# Tuning a nanobody against Bacillus subtilis frataxin

The starting design is a nanobody that lays its CDR3 across the strands of frataxin, an intracellular iron chaperone from Bacillus subtilis, while CDR1 and CDR2 meet nearby loops.

Target: MDVFSEYLAGIADPFHRERTEEVLTWIKNKYPNLHTEIKWNQPMFTDHGTFIIGFSVSKKHLAVAPEKVTIAHVEDDIVKAGYDYTEQLIRIPWNGPVDYTLLEKMIEFNILDKADCSTFWRK

Starting design: QVQLVESGGGMVQPGGSLRLSCAASGFTIDDLSMSWVRRAPGKGPEWVSTINWGDGSTSYADSVKGRFTISRDNAKNTLYLQMNSLKPEDTALYYCTASPFYLDSDDVDAFAYWGQGTQVTVSS

Modelled complex:
């Protein structure tokens, strides 16, 4: 958690801060082989130098960025969770539950699908 | 250190054109999604347009579709906004912004980096 501590301290709303910490800590504990970092001012998880999943905080939601391919892969699960989304972002409202099964699917898909990826972003 | 510096603002008559530039330093421009956000007098920030890192896919607010074009020149590390058919309601301070994630109007308060802004004034 030390790498995320300064980022979390910058979240003004204590409920948003607590929710964000809960999600980041859960991923760190479940996937201890992922590297944790703050890159371009955002919290990210990477594997062998490639991006796996990242987050940003806004007033209305916790935004989840798993890359476009992964959103397409889990689109039915996103709809089932009731989240608003674009081709590249999933928006988890602060006032609703976090769907950790969806997070697992996205992270595990990216770990497997990007096992041979040598660039930070999918090309 | 990431820096974004806008230029190209000014006064123009309705129906006129301007091209805004944003010189980026501290990162390679195609590693981040780049956006333009504007703030009209007495109003909050309004997302205008985004160009994605990598593939360069673009999106626009409905109010500017067909009139504005976002683009980038990777060799110059510079983002552009071509603004045609300008209207008085386009008068605003225009900011260059950046994020590793592809953000739009629903995420306007989540951009990671902001420039200082360049003023565009459309009046007859």
């Amino acid at each position: 958690m030390d790498v995320f501590s300064e980022y979390l301290a910058g979240i003004a709303d204590p409920f948003h801060r607590e929710r964000t910490e809960e999600v980041l800590t859960w991923i760190k504990n479940k996937y201890p082989n992922l590297h944790t970092e703050i890159k371009w001012n955002q919290p990210m998880f990477t594997d062998h130098g490639t991006f796996i999943i990242g987050f940003s905080v806004s007033k209305k939601h916790l935004a989840v960025a798993p890359e476009k391919v992964t959103i397409a892969h889990v689109e039915d699960d996103i709809v089932k969770a009731g989240y608003d989304y674009t081709e590249q972002l999933i928006r988890i409202p602060w006032n609703g539950p976090v769907d950790y099964t969806l997070l697992e699917k996205m992270i595990e898909f990216n770990i497997l699908d990007k096992a041979d990826c040598s660039t930070f972003w999918r090309k | 250190q990431v820096q974004l510096v806008e230029s190209g603002g000014g006064m123009v008559q309705p129906g006129g054109s301007l091209r805004l530039s944003c010189a980026a330093s501290g990162f390679t421009i195609d590693d981040l999604s780049m956006s333009w956000v504007r703030r009209a007098p007495g109003k909050g920030p309004e997302w205008v347009s985004t160009i994605n890192w990598g593939d360069g896919s673009t999106s626009y607010a409905d109010s500017v579709k067909g009139r504005f074009t976002i683009s980038r020149d990777n060799a110059k590390n510079t983002l552009y906004l071509q603004m045609n058919s300008l209207k008085p309601e386009d008068t605003a301070l225009y900011y260059c912004t950046a994020s590793p994630f592809y953000l739009d109007s629903d995420d306007v308060d989540a951009f990671a980096y902001w420039g200082q802004g360049t003023q565009v004034t459309v009046s007859s």

Numbering is sequential along each chain, not by an antibody scheme. The binder's Pro100 and Phe101 cover a patch that includes target Trp40, Met44, Phe51 and Trp121, and its Asp104, Asp106 and Asp107 gather around target Arg91. All structures and binding outcomes here are computational estimates, with nothing measured.

Each mutant is built from and compared with the best design so far, called the reference. Changes carry forward only when a mutant becomes the reference.

## W53S

W53S scores level with the reference. In CDR2, Trp53 rests against target Trp121, whereas serine finds no steady partner. A new salt bridge between binder Asp55 and target Lys68 may offset the loss.

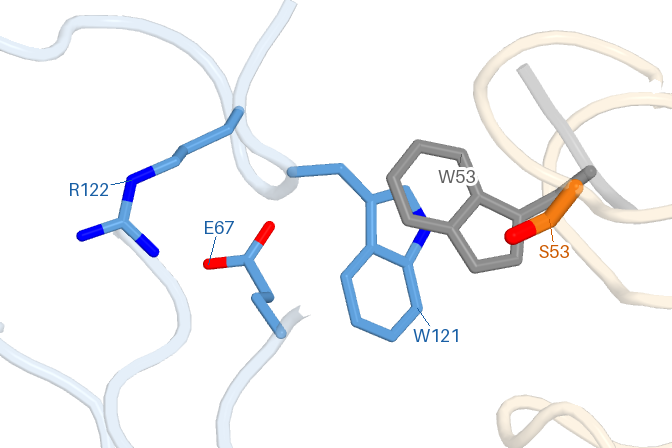
W53S near target Glu67, Trp121 and Arg122, with the old side chain gray, the new one orange and target residues blue. Here and below, any dashes link polar atoms that lie close in one sampled model; the text counts only contacts that most of the models share.

## D107R

D107R is strongly disfavored by the calculation. Asp107 hydrogen-bonds to target His61 and pairs with Arg91, but the mutant cannot be placed reliably on the target. Reversing the charge probably turns that attraction into repulsion.

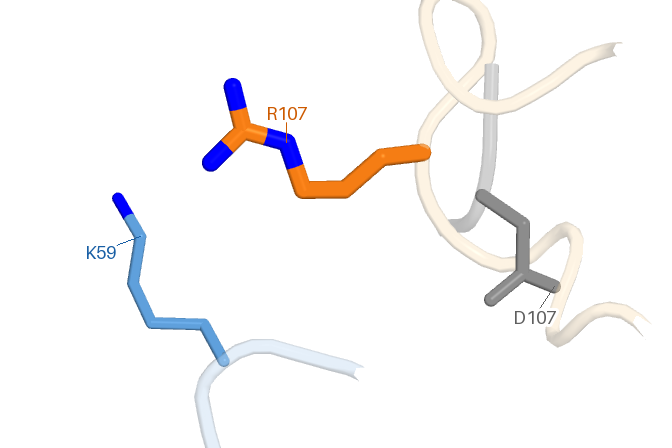
D107R near target Lys59, with the old binder overlaid on the new pose.

## F27W

The F27W mutant is predicted to bind more weakly. Either ring at this CDR1 position only grazes target Trp40, so local contacts explain little. Elsewhere, binder Asn52 loses its hydrogen bond to target Gln88, while the backbone of binder Ala112 gains one to target Asn41.

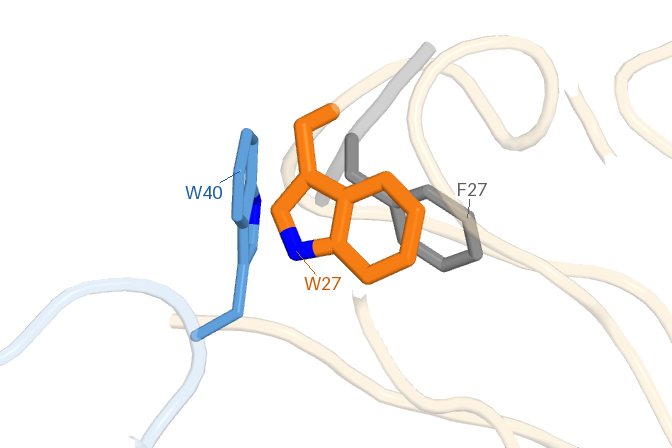
F27W beside target Trp40.

## D106K

D106K scores above the reference and replaces it. Asp106 forms a salt bridge with target Arg91 but also sits near the target's negative Asp84. Lysine bridges to Asp84 instead and still lies against Arg91, despite their like charges. The trade plausibly pays because binder Asp104 and Asp107 already satisfy Arg91.

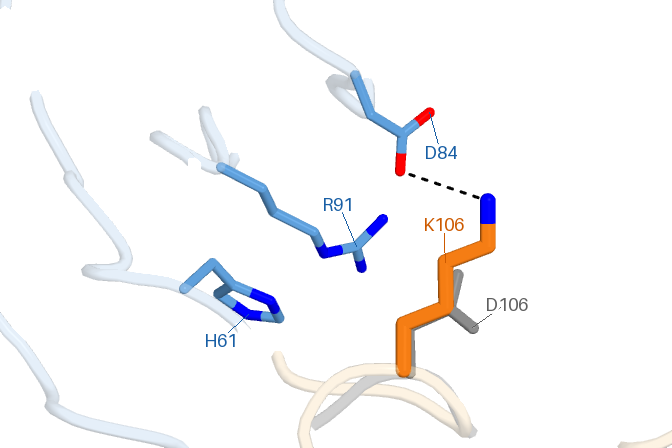
D106K among target His61, Asp84 and Arg91.

## D31M and A110V

Together, D31M and A110V score below the reference. In CDR1, Met31 keeps aspartate's contacts and adds packing against target Trp121. In CDR3, Val110 presses on target Ser56, Val57 and Ser58, which alanine only brushes, and binder Asp109 stops resting against target Lys59. Crowding is possible, but this mutant cannot separate the changes.

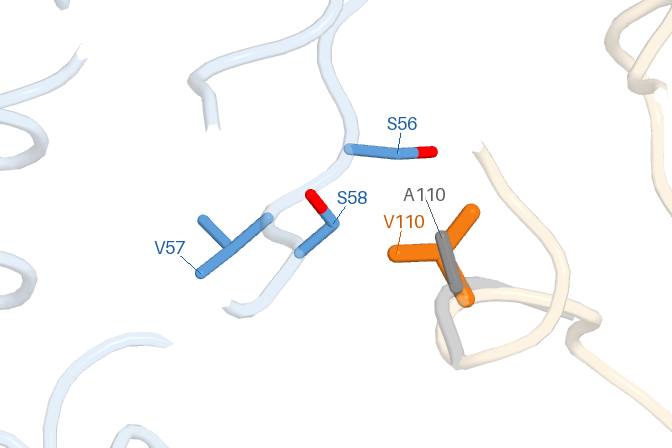
A110V beside target Ser56, Val57 and Ser58.

## W53M

W53M scores far below the reference. Tryptophan's contact with target Trp121 gives way to a complex with no dependable arrangement. Since serine gives up that contact harmlessly, the contacts do not explain this drop.

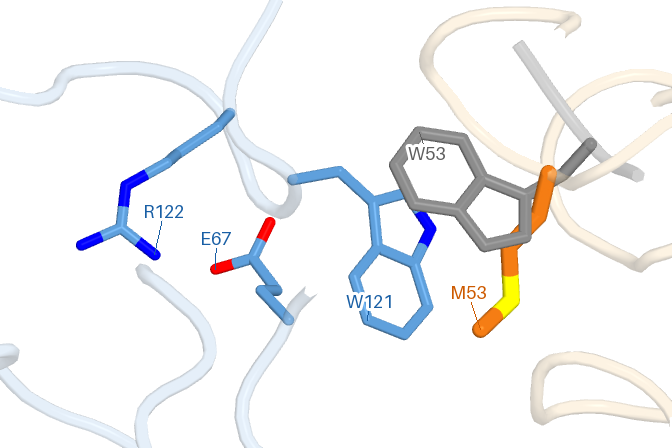
W53M near target Glu67, Trp121 and Arg122.

## D109T

D109T leaves predicted binding about unchanged. Asp109, in CDR3, lies against target Ser58 and Lys59 and hydrogen-bonds to the Lys59 backbone. Threonine, also short and polar, preserves the Lys59 interactions, while binder Ala110 picks up Ser58.

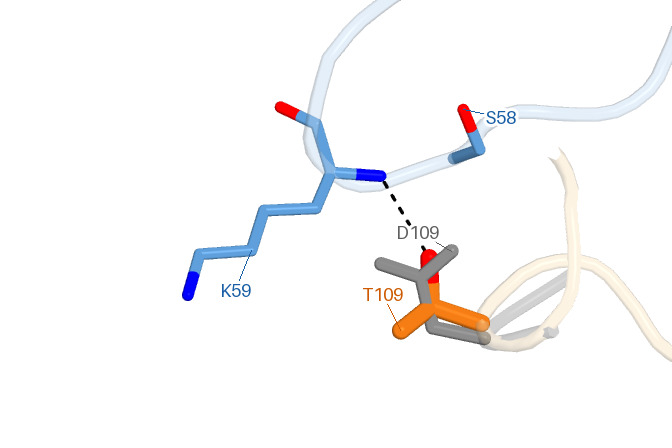
D109T beside target Ser58 and Lys59.

## D109M

The calculation disfavors D109M. Methionine loses aspartate's hold on target Ser58 and Lys59 and merely skims Val57, although binder Val108 and Ala110 now engage Ser58. Set beside threonine, this suggests that the position needs a polar group that can reach the Lys59 backbone.

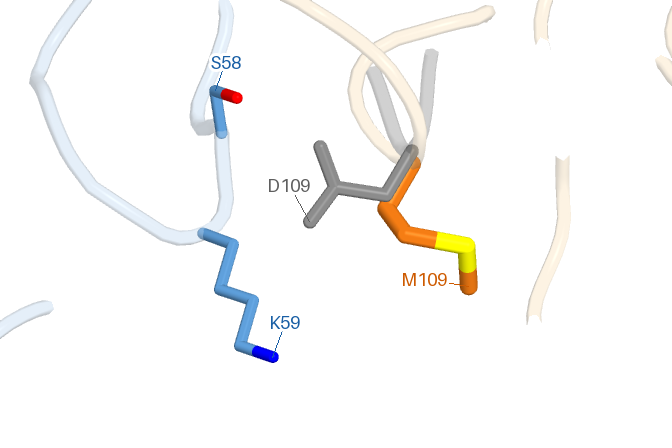
D109M beside target Ser58 and Lys59.

## N52Y

N52Y is neither favored nor disfavored. This CDR2 residue exchanges a hydrogen bond to target Gln88 for packing against the same residue, apparently an even trade.

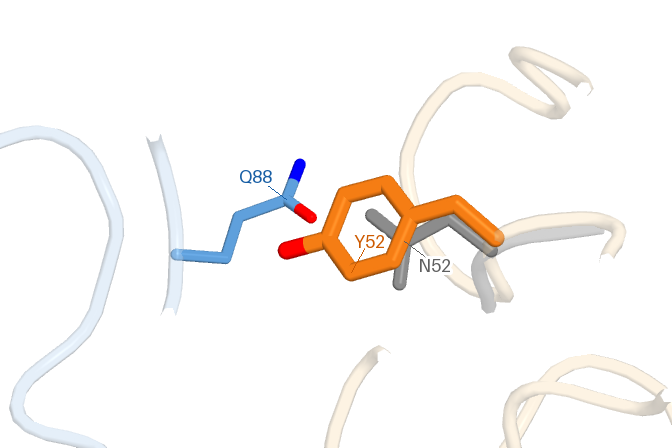
N52Y next to target Gln88.

## P100I and K106W

With P100I and K106W, the nanobody is predicted to bind more weakly. Ile100 keeps proline's partners, but neighboring Phe101 loses target Met44 and Phe51 while gaining Leu89. Trp106 lies against target His61, Asp84 and Arg91 without lysine's salt bridge. Either the disturbed hydrophobic patch or the missing charge pair could be responsible.

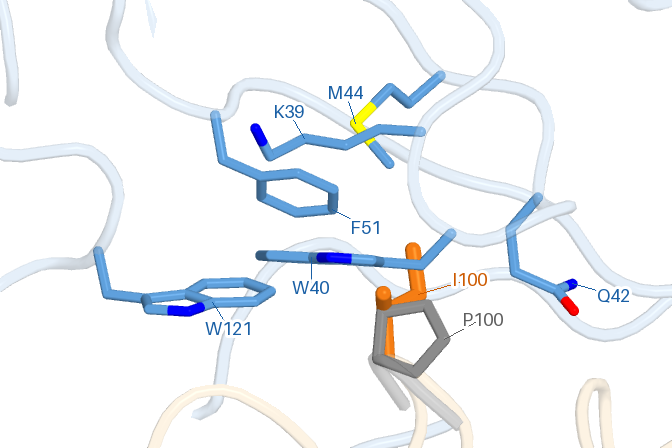
P100I among target Trp40, Gln42, Met44, Phe51 and Trp121.

## Y102L

Y102L scores about the same as the reference. Leucine leans on target Gln88 as tyrosine does, so this CDR3 position seems to need neither the ring nor its hydroxyl.

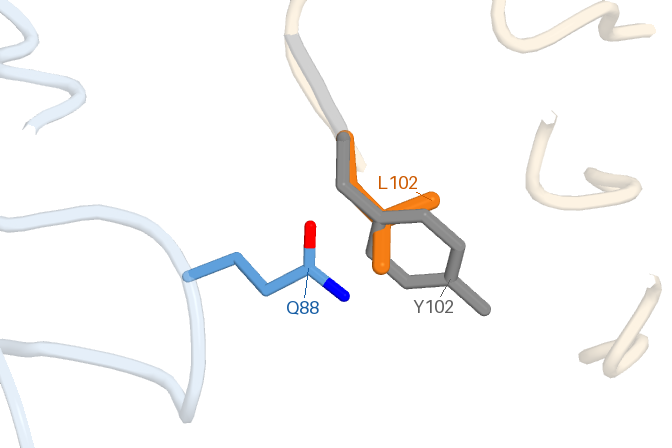
Y102L next to target Gln88.

## L103V

L103V scores below the reference. Leu103 in CDR3 meets target Leu89, a hydrophobic contact that valine seems too short to maintain. Binder Asp109 also loses its packing against target Lys59, though it gains a hydrogen bond to Ser58.

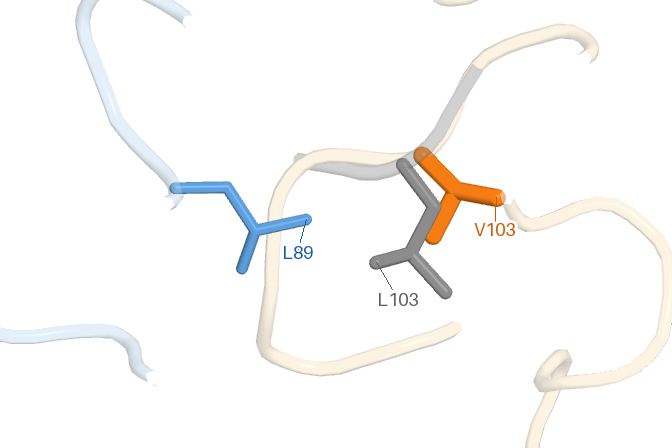
L103V near target Leu89.

## L32F

L32F is predicted to bind much more weakly. Phenylalanine still meets target Trp40 from CDR1, but the nanobody shifts. Binder Asp31, Trp53 and Pro100 lose target Trp40, Trp121 and Gln42 respectively, while Phe101 finds additional partners. The larger ring probably cannot fit without displacing its neighbors.

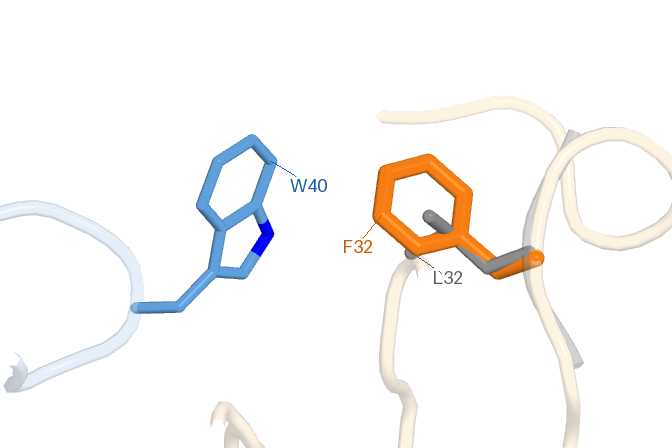
L32F beside target Trp40, with the old binder overlaid on the new pose.

## D31L

D31L makes little predicted difference. Like aspartate, leucine touches target Trp40 and hydrogen-bonds through its backbone to Trp121, an interaction that needs no particular side chain. This tolerance hints that A110V is the costly change in the earlier pair, though leucine is not methionine.

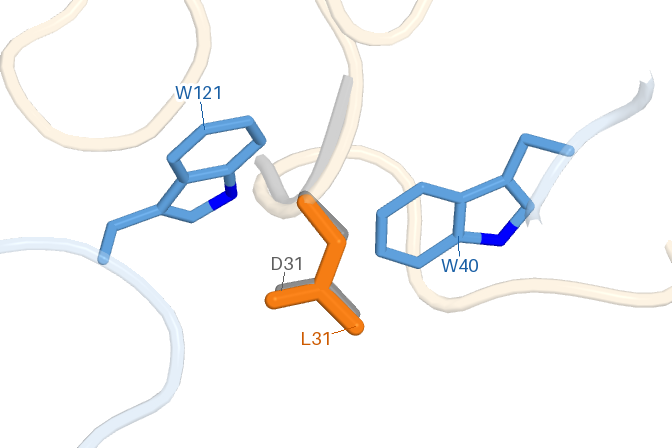
D31L near target Trp40 and Trp121.

## A110T

A110T is disfavored by the calculation. Threonine sits more firmly against target Ser58 than alanine does, but binder Asp109 loses its packing with target Lys59. The valine mutant shows the same loss, suggesting little room for a branched side chain here.

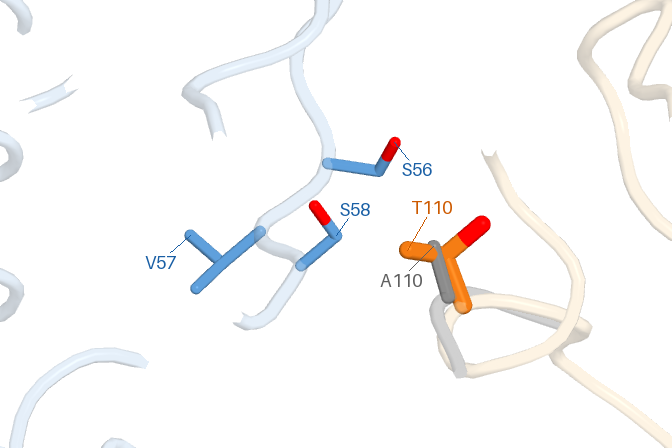
A110T beside target Ser56, Val57 and Ser58.

## W53R

W53R is predicted to bind more tightly and becomes the reference, with D106K retained. Arginine keeps tryptophan's contact with target Trp121 and adds a salt bridge to Glu67. A long side chain with a positive tip can serve both partners, which may be its advantage over tryptophan, serine and methionine.

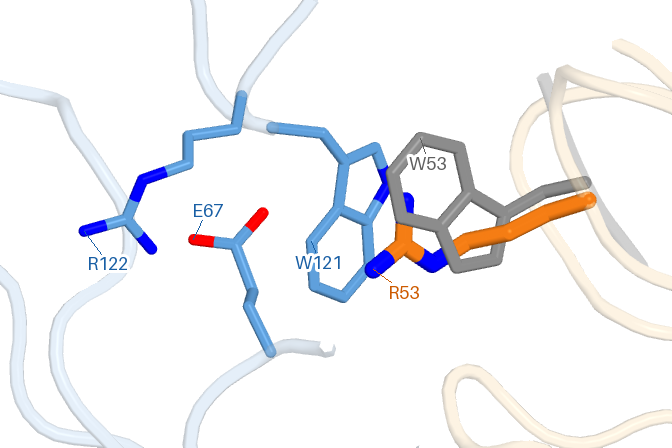
W53R near target Glu67, Trp121 and Arg122.

## G54S and Y102L

G54S with Y102L scores slightly above the reference, and both changes carry forward. In CDR2, Ser54 grazes target Gln88 where glycine has no steady contact, and Leu102 retains tyrosine's contact with Gln88. Y102L alone is neutral on the earlier reference, but G54S is never tried alone, so the source of the small gain is uncertain.

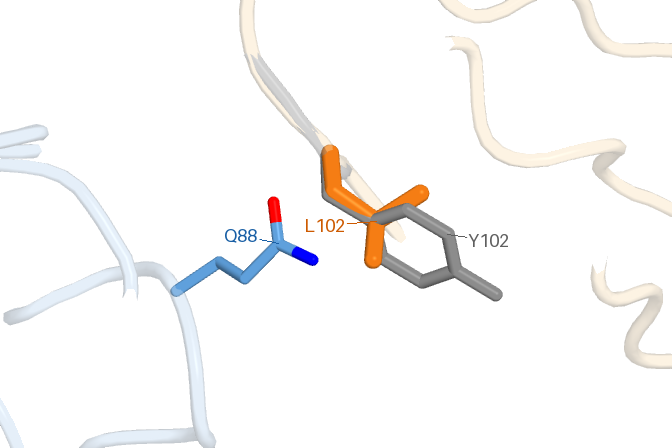
Y102L beside target Gln88.

## D107Q and A112T

The combination of D107Q and A112T scores below the reference. Gln107 keeps the hydrogen bond to target His61 and touches Leu89, but the salt bridge to Arg91 becomes a hydrogen bond. Binder residue 112 moves from target Gln42 to Asn41, and binder Leu103, Asp109 and Ala110 lose packing contacts. The missing charge is a reasonable suspect, though neither change is isolated.

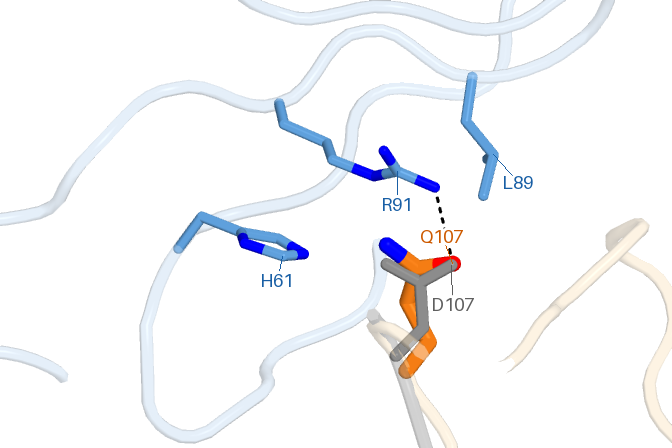
D107Q among target His61, Leu89 and Arg91.

## The resulting design

The best design carries W53R, G54S, Y102L and D106K. It scores far above the start, and its interface is predicted with confidence.

Final design: QVQLVESGGGMVQPGGSLRLSCAASGFTIDDLSMSWVRRAPGKGPEWVSTINRSDGSTSYADSVKGRFTISRDNAKNTLYLQMNSLKPEDTALYYCTASPFLLDSKDVDAFAYWGQGTQVTVSS

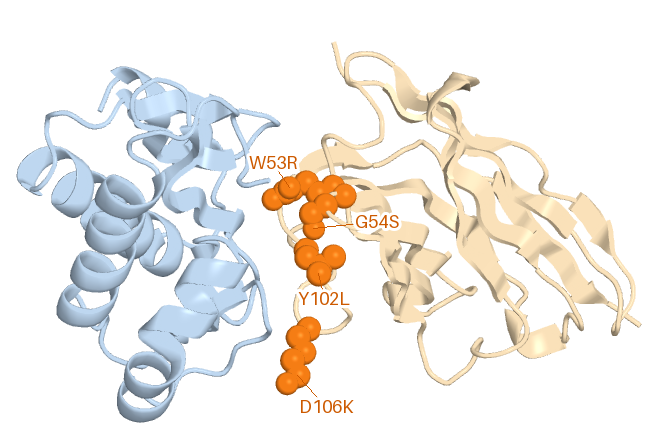
The final complex, with the target pale blue, the binder pale orange and side chains that differ from the start as orange spheres.

## What frataxin wants from a binder

The predictions favor a hydrophobic center, with binder Pro100 and Phe101 over target Met44 and its neighbors, Leu32 against target Trp40, and Leu103 reaching target Leu89. Around it they favor matched charges: binder Asp104 and Asp107 for target Arg91, and Lys106 for target Asp84. Arginine is the preferred residue among those tried at binder position 53, beside target Trp121, although its Glu67 salt bridge does not persist in the final model.

Binder position 109 does best with a short polar side chain that bonds to the target's Lys59 backbone, and 110 with a small one such as alanine. Positions 31, 52 and 102 are more forgiving. The calculations argue against arginine at 107, methionine at 53 or 109, a shorter side chain at 103, and added bulk at 27, 32 or 110.